# Reading a nanobody interface, one mutation at a time

The target is the zinc-specific metallo-regulatory protein from Bacillales.

Target sequence: MNFDIAMERLKSEGFKRTPSREAILRLLEREDRYLSAGDVRKALADEHPKMSQDTVYRNLSSFSEMKILEETELGGERKFRMHCDRHGHHHHFICMECGRTEELDVCPMEQVSRALPSFVIDDHKFEVYGQCPDCRTAG

Starting nanobody, numbered sequentially along the chain: EVQLVESGGGLVQPGGSLTLSCAASGFPVSSLPLAWYRQAPGKKRELVAYITPLGKTLYMKSVKGRFTISRDNAKNSVYLQMNSLRAEDTAVYYCAAFDMKYTDEYWGQGTLVTVSS

The predicted pose of the binder on its target:
Amino acid sequence: MNFDIAMERLKSEGFKRTPSREAILRLLEREDRYLSAGDVRKALADEHPKMSQDTVYRNLSSFSEMKILEETELGGERKFRMHCDRHGHHHHFICMECGRTEELDVCPMEQVSRALPSFVIDDHKFEVYGQCPDCRTAG
Amino acid sequence: EVQLVESGGGLVQPGGSLTLSCAASGFPVSSLPLAWYRQAPGKKRELVAYITPLGKTLYMKSVKGRFTISRDNAKNSVYLQMNSLRAEDTAVYYCAAFDMKYTDEYWGQGTLVTVSS
């Protein structure tokens, strides 16, 4: 999901285009990791000093519920990134320390389908959590 | 015409409990993000708790574990259960709803909570 597609999704859902929404989505397009509402507010504080944490959180929650963003929970805190619209089975490693996300090219769904031969599977999610090489060697 | 009416405020001792209620009209409570805010004398209004249409919640750090936001779709109402109350929880509490499509905000008139021995 890029910025232009995200803004078109907002428009198609009847959402107003605002400077806050543009700033949040441009930031998430630039970042290759999961960010909390606090991370987003901090990153935008210089350019948007009046944007409150609750404005950020409300927009991130709405964008996630519209599937513009993906979300996960790390350490009891909700974190967000741009939704990946790629076709096929995409699975993620997520660094619990820095939020670095790596795509996995391993798909367990052949094994799952063999175990469930009479079932219709509509969706799945496969995430692996741990420590990325950079965080492991820094410590 | 959206309306939010808070009730349940009052005087309570430290360590006590109170439940605030917010009766909503003009929209289903499941259709908009809803929140409780508070404003202590001489301070800015601050977010206390927030609930999304899908039921995801957020709490300010100082109330997490003590306060619970919930809603009842059948009564079209939002609640704030407040436990282990402290003097610093003394404030006027406001119910709010946010129309994220049109960026409109709807606010109740507030209900006073006083925590004092």
């Amino acid at each position: 999901m890029n910025f232009d597609i995200a803004m078109e999704r907002l428009k198609s859902e009847g959402f107003k285009r605002t400077p806050s929404r543009e700033a949040i989505l441009r930031l998430l397009e630039r970042e290759d990791r999961y960010l909390s509402a606090g991370d987003v507010r901090k990153a935008l504080a210089d350019e948007h000093p009046k944007m409150s944490q609750d404005t950020v959180y409300r927009n991130l929650s709405s964008f996630s519920e519209m599937k513009i963003l993906e979300e996960t929970e790390l350490g009891g805190e909700r974190k967000f990134r741009m939704h990946c619209d790629r076709h096929g089975h995409h699975h993620h490693f997520i660094c619990m320390e820095c939020g670095r996300t790596e795509e996995l090219d391993v798909c367990p769904m052949e094994q799952v389908s063999r175990a469930l031969p009479s079932f219709v599977i509509d969706d799945h999610k496969f995430e692996v959590y741990g420590q990325c090489p950079d965080c492991r060697t820094a410590g | 015409e959206v309306q939010l009416v808070e009730s349940g405020g009052g005087l309570v001792q430290p360590g006590g409990s109170l439940t605030l209620s917010c009766a909503a009209s003009g929209f289903p409570v499941s259709s908009l993000p809803l929140a409780w805010y508070r404003q202590a004398p001489g301070k800015k209004r601050e977010l206390v708790a927030y609930i999304t249409p899908l039921g995801k919640t957020l709490y300010m750090k100082s109330v997490k574990g003590r306060f619970t936001i919930s809603r009842d779709n059948a009564k079209n109402s939002v609640y704030l259960q407040m436990n282990s109350l402290r003097a610093e929880d003394t404030a006027v509490y406001y119910c709010a709803a946010f129309d994220m499509k049109y960026t409109d905000e709807y606010w109740g008139q507030g209900t006073l909570v006083t925590v004092s021995s």

Every structure and outcome here comes from computation, and none has been measured.

## 1. T52I

In the binder's CDR2 loop, T52 hydrogen-bonds to target E65. Does T52I make the association less stable?

Prediction: Yes, it becomes less stable than with the starting design, which remains the incumbent. The variant has no reliably modelled pose. Isoleucine lacks threonine's hydroxyl, so losing the bond to E65 is a likely cause.

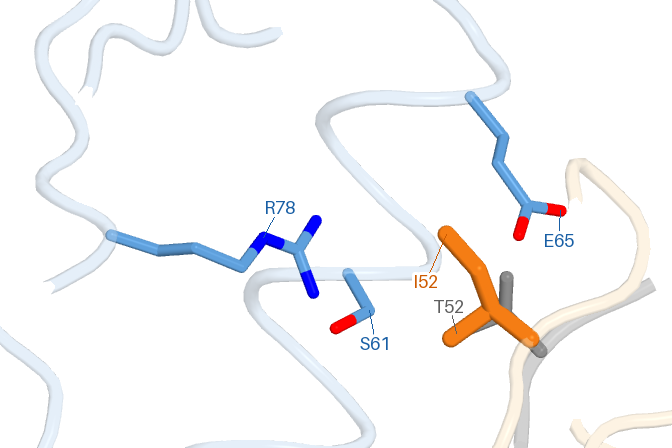
T52I beside target S61, E65 and R78, with the old side chain in gray, the new one in orange and target residues in blue. The close-ups each come from a single predicted structure, whose polar contacts are dashed; the text counts only contacts that most of the models share.

## 2. L58N

L58, also in CDR2, rests against target Y57. Does the L58N variant bind less or more avidly than the incumbent?

Prediction: About equally avidly, so leucine stays. Asparagine still lies against Y57 and adds a hydrogen bond to it. Elsewhere, binder T52 settles against target E65, while binder L47 leaves target D54. These changes may cancel out.

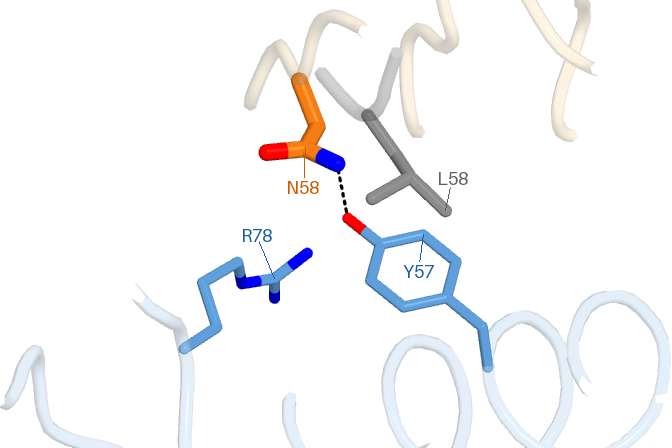
L58N with target Y57 and R78.

## 3. E105Q

In the binder's CDR3 loop, E105 forms a salt bridge with target R58. What is the call on E105Q: keep, cut or indifferent?

Prediction: Indifferent; binding is flat, and the incumbent stands. Neutral glutamine only grazes R58, which suggests that this salt bridge adds little.

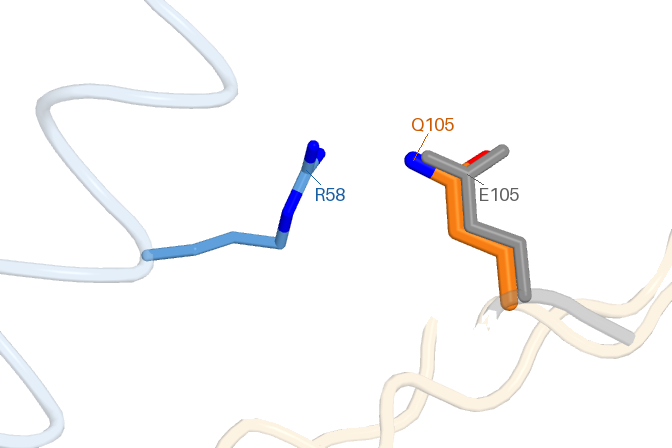
E105Q with target R58.

## 4. L54G

CDR2's L54 leans on target E65. Does removing its side chain with L54G destabilize the complex?

Prediction: No, stability is about the same, and the mutation is left behind. Glycine hydrogen-bonds to E65 through its backbone, perhaps making up for the lost packing.

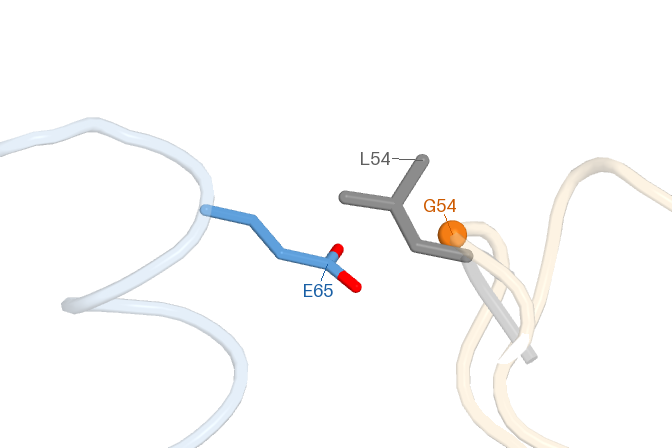
L54G with target E65.

## 5. Y50V

The ring of CDR2's Y50 lies against target Y57 and R58. Does Y50V hold the target less or more avidly than the incumbent?

Prediction: Less avidly, so tyrosine stays. No dependable pose emerges. Valine is short and nonpolar, and probably can neither reach those residues well nor offer a polar interaction in exchange.

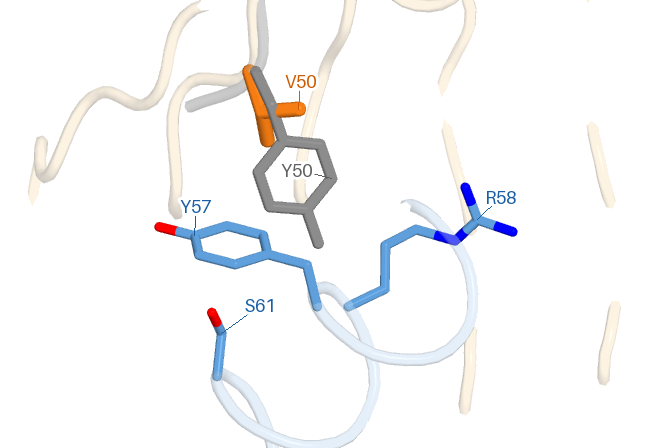
Y50V laid onto the incumbent's pose, near target Y57, R58 and S61.

## 6. K101F

CDR3's K101 lies along target G14 and F15, and its backbone hydrogen-bonds to that of target K16. Is K101F one to keep, one to cut, or neither?

Prediction: Cut; binding worsens sharply. The variant cannot be placed with confidence. A rigid ring may fit poorly where lysine's flexible chain follows the target loop, disturbing the backbone pairing too.

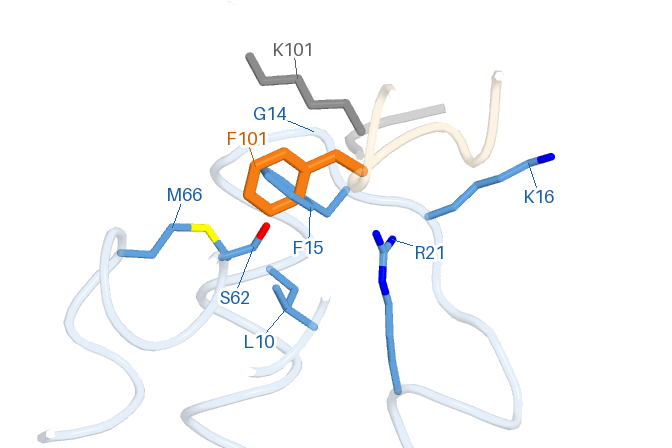
K101F laid onto the incumbent's pose, among target residues including G14, F15 and K16.

## 7. Y102Q

Y102 in CDR3 only brushes target K16. Does Y102Q make the association less stable?

Prediction: No, it becomes more stable, and this variant is the new incumbent. Glutamine makes only glancing contact with target G14 and K16, so the contacts do not explain the gain.

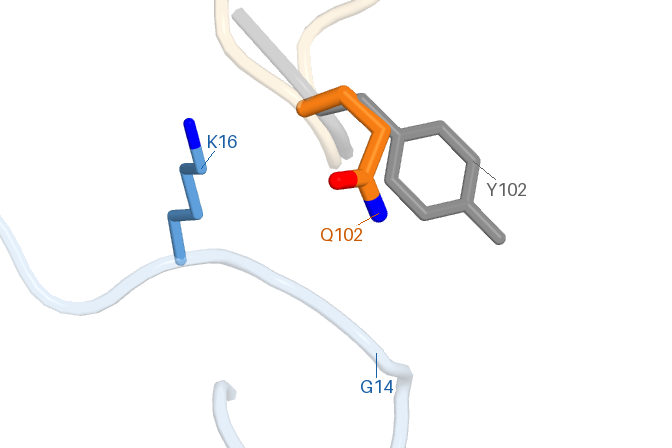
Y102Q with target G14 and K16.

## 8. P53L

CDR2's P53 is just within reach of target E65. With P53L added, does the nanobody bind less or more avidly than the Y102Q incumbent?

Prediction: More avidly, making P53L/Y102Q the incumbent. Leucine's contact with E65 is equally faint. Replacing proline may relax the loop's backbone, though no new contact accounts for the result.

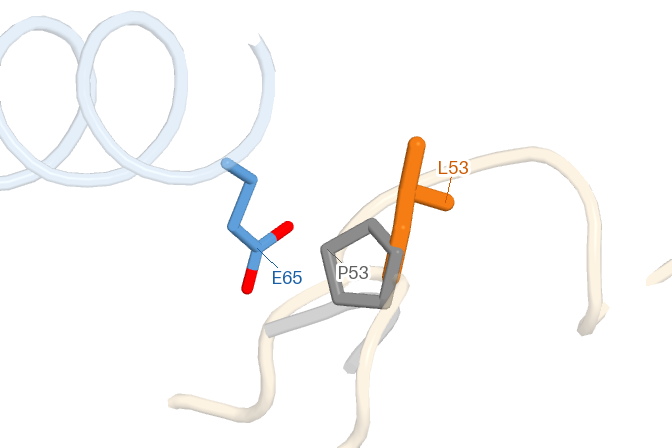
P53L with target E65.

## 9. Y50D

Binder Y50 still sits against target Y57 and R58. What is the verdict on Y50D: keep, cut or indifferent?

Prediction: Indifferent; binding holds level, and the incumbent retains tyrosine. Aspartate touches and hydrogen-bonds to Y57 and forms a salt bridge with R58, which loses its bridge to binder E105. Binder L47 and L58 gain packing against target Y57 and R78 respectively, and binder K64 pairs with target E73. Unlike valine, aspartate seems to replace the ring's contribution with polar interactions.

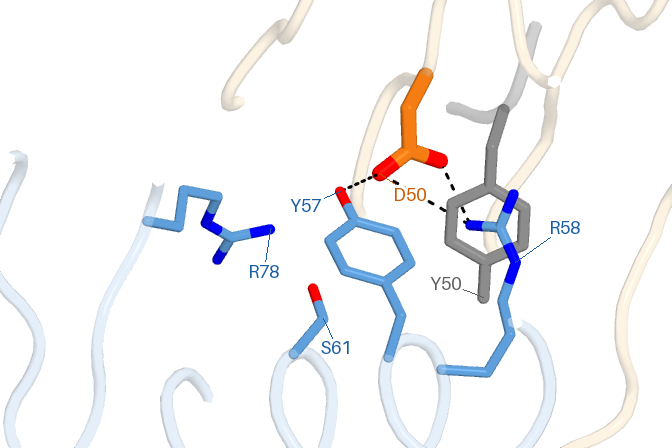
Y50D with target Y57, R58, S61 and R78.

## 10. T103W

In the incumbent, CDR3's T103 skims target K16, T18 and R21. Does T103W make the complex less stable?

Prediction: Yes, far less stable, and the mutation is dropped. Tryptophan presses against target T18, R21, T55 and N59, and binder T57 gains a backbone hydrogen bond to target R78. The added contacts do not explain the loss, although burying polar groups under a large ring could be costly.

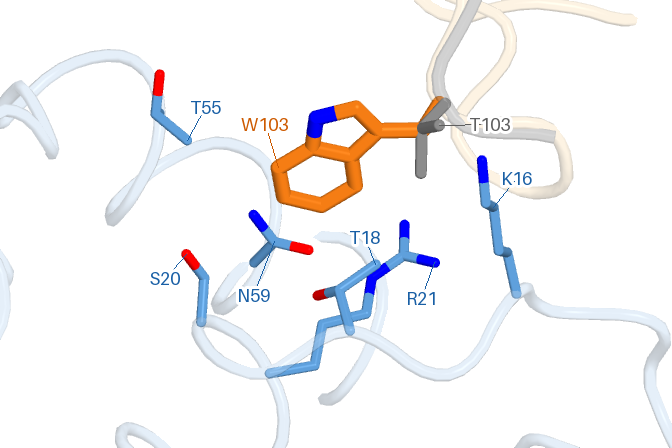
T103W among target residues including T18, R21, T55 and N59.

## 11. K101W

Binder K101 retains its contacts with target G14, F15 and K16, and now also hydrogen-bonds to the backbone of target E13. Is K101W a less or more avid binder than the incumbent?

Prediction: Much less avid, so lysine stays. As with phenylalanine, no trustworthy pose results. Both outcomes suggest that this loop suits a slender side chain with a charged tip better than a bulky aromatic one.

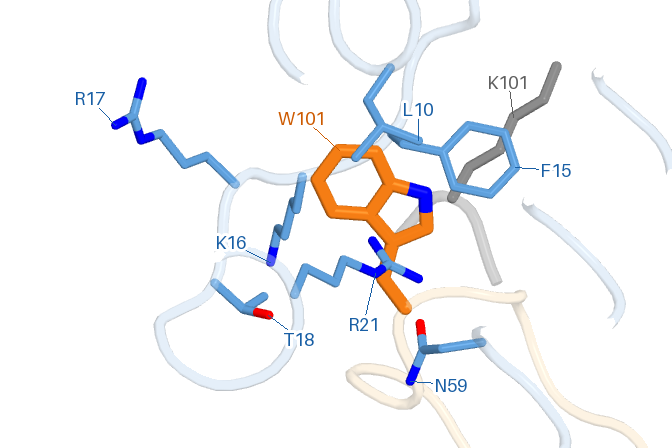
K101W laid onto the incumbent's pose, near target residues including F15, K16 and R21.

## 12. M100Y

CDR3's M100 nestles among target F15, R58 and N59, while its backbone hydrogen-bonds to target R21. Should M100Y be kept, cut or treated as neutral?

Prediction: Cut; binding becomes much worse. The bound arrangement is uncertain. Methionine can bend to fit between its neighbors, whereas tyrosine's broad, stiff ring probably cannot.

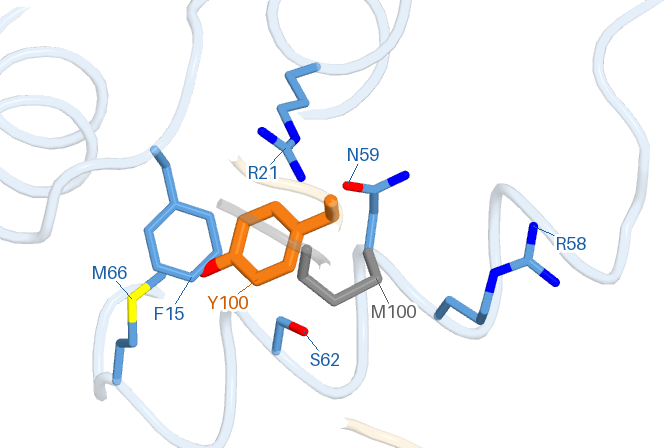
M100Y laid onto the incumbent's pose, near target residues including F15, R21, R58 and N59.

## 13. K56R

CDR2's K56 forms a salt bridge with target E71, close to the positive charge of target R78. Does K56R weaken the association?

Prediction: No, association becomes more stable, and the incumbent is now P53L/K56R/Y102Q. Arginine keeps both the bridge and the like-charged neighbor, while the backbone of binder T57 gains a hydrogen bond to R78. Arginine's broader charged group may meet E71 in a more favorable geometry.

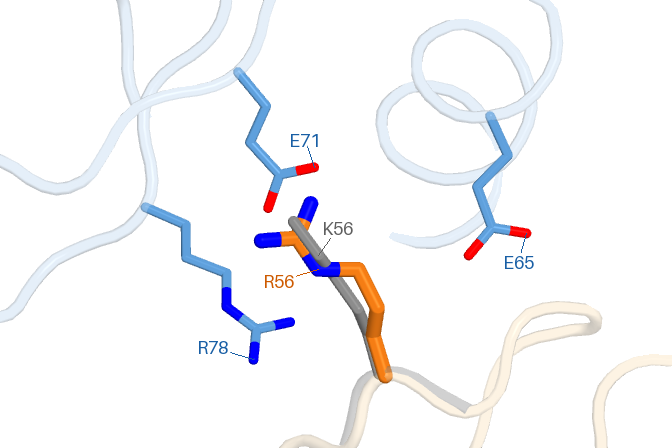
K56R with target E65, E71 and R78.

## 14. L53H

Binder L53 makes only marginal contact with target E65. Does L53H bind less or more avidly than the incumbent?

Prediction: Far less avidly, so leucine stays. Histidine hardly engages E65 either, and the backbone bond from binder T57 to target R78 disappears. With leucine ahead of both proline and histidine, an effect on loop shape is plausible, but direct contacts leave the size of the loss unexplained.

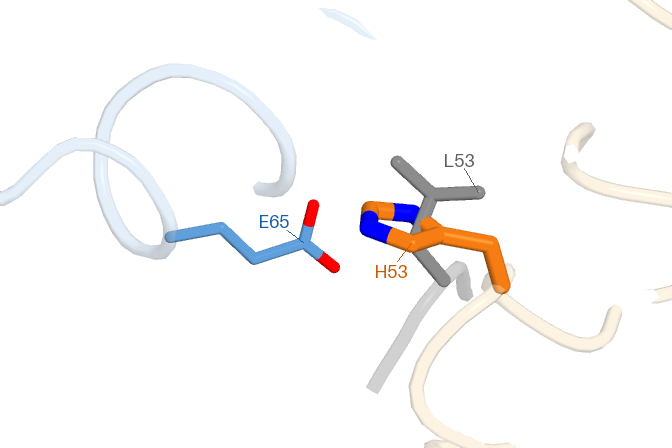
L53H with target E65.

## 15. L58D

Binder L58 rests on target Y57. What is the call on L58D: keep, cut or indifferent?

Prediction: Indifferent; binding is essentially unchanged, and the incumbent stands. Aspartate hydrogen-bonds to Y57, and binder L47 shifts from target D54 to Y57. Binder L53 gains a backbone bond to target E65, while binder T57 loses its own to target R78. As with asparagine, the trades appear to balance.

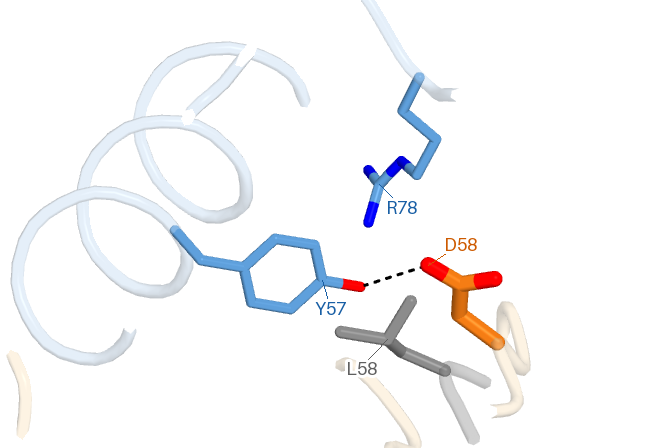
L58D with target Y57 and R78.

## 16. F98D

CDR3's F98 lies against target R58. Does F98D make the association less stable?

Prediction: Yes, much less stable, and phenylalanine stays. No convincing pose is found. Aspartate could in principle pair with arginine, but the ring's packing, possibly a cation–π interaction, seems to matter more here.

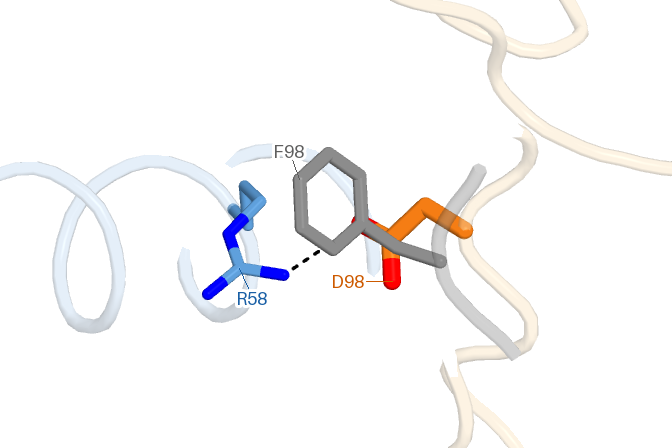
F98D with target R58.

## What this target wants

The best design overall is P53L/K56R/Y102Q. It is predicted to bind far better than the start, with moderate confidence in its modelled interface.

Final sequence: EVQLVESGGGLVQPGGSLTLSCAASGFPVSSLPLAWYRQAPGKKRELVAYITLLGRTLYMKSVKGRFTISRDNAKNSVYLQMNSLRAEDTAVYYCAAFDMKQTDEYWGQGTLVTVSS

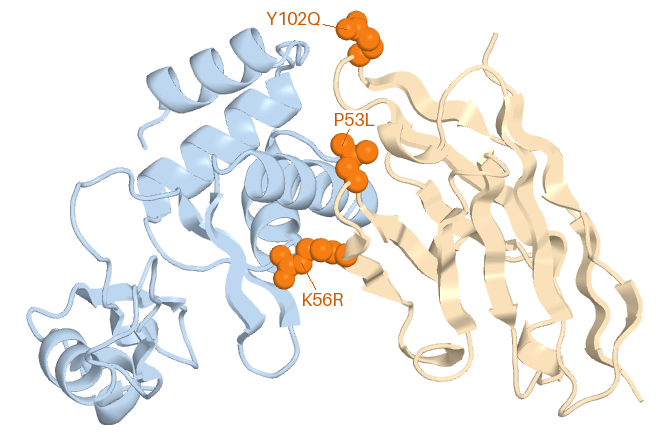
The final complex, with the target in pale blue, the binder in pale orange and the P53L/K56R/Y102Q side chains as orange spheres.

In CDR3, the predictions favor an aromatic ring at 98 against target R58, a flexible methionine at 100 among target F15, R58 and N59, and lysine at 101 along the target's E13–K16 loop. They also prefer glutamine to tyrosine at 102, despite its scant contact.

In CDR2, they favor a hydrogen-bonding threonine at 52 for target E65, leucine at 53, and arginine at 56 facing target E71. Binder position 50 appears to need a side chain that engages target Y57 and R58, as both tyrosine and aspartate do. Framework residues Y37 and L47 also meet target D54, but no variant tests them.

Binder positions 54, 58 and 105 tolerate the replacements tried. The predictions argue against aromatic bulk at binder positions 100, 101 and 103, and against valine at 50, isoleucine at 52, histidine at 53 and aspartate at 98.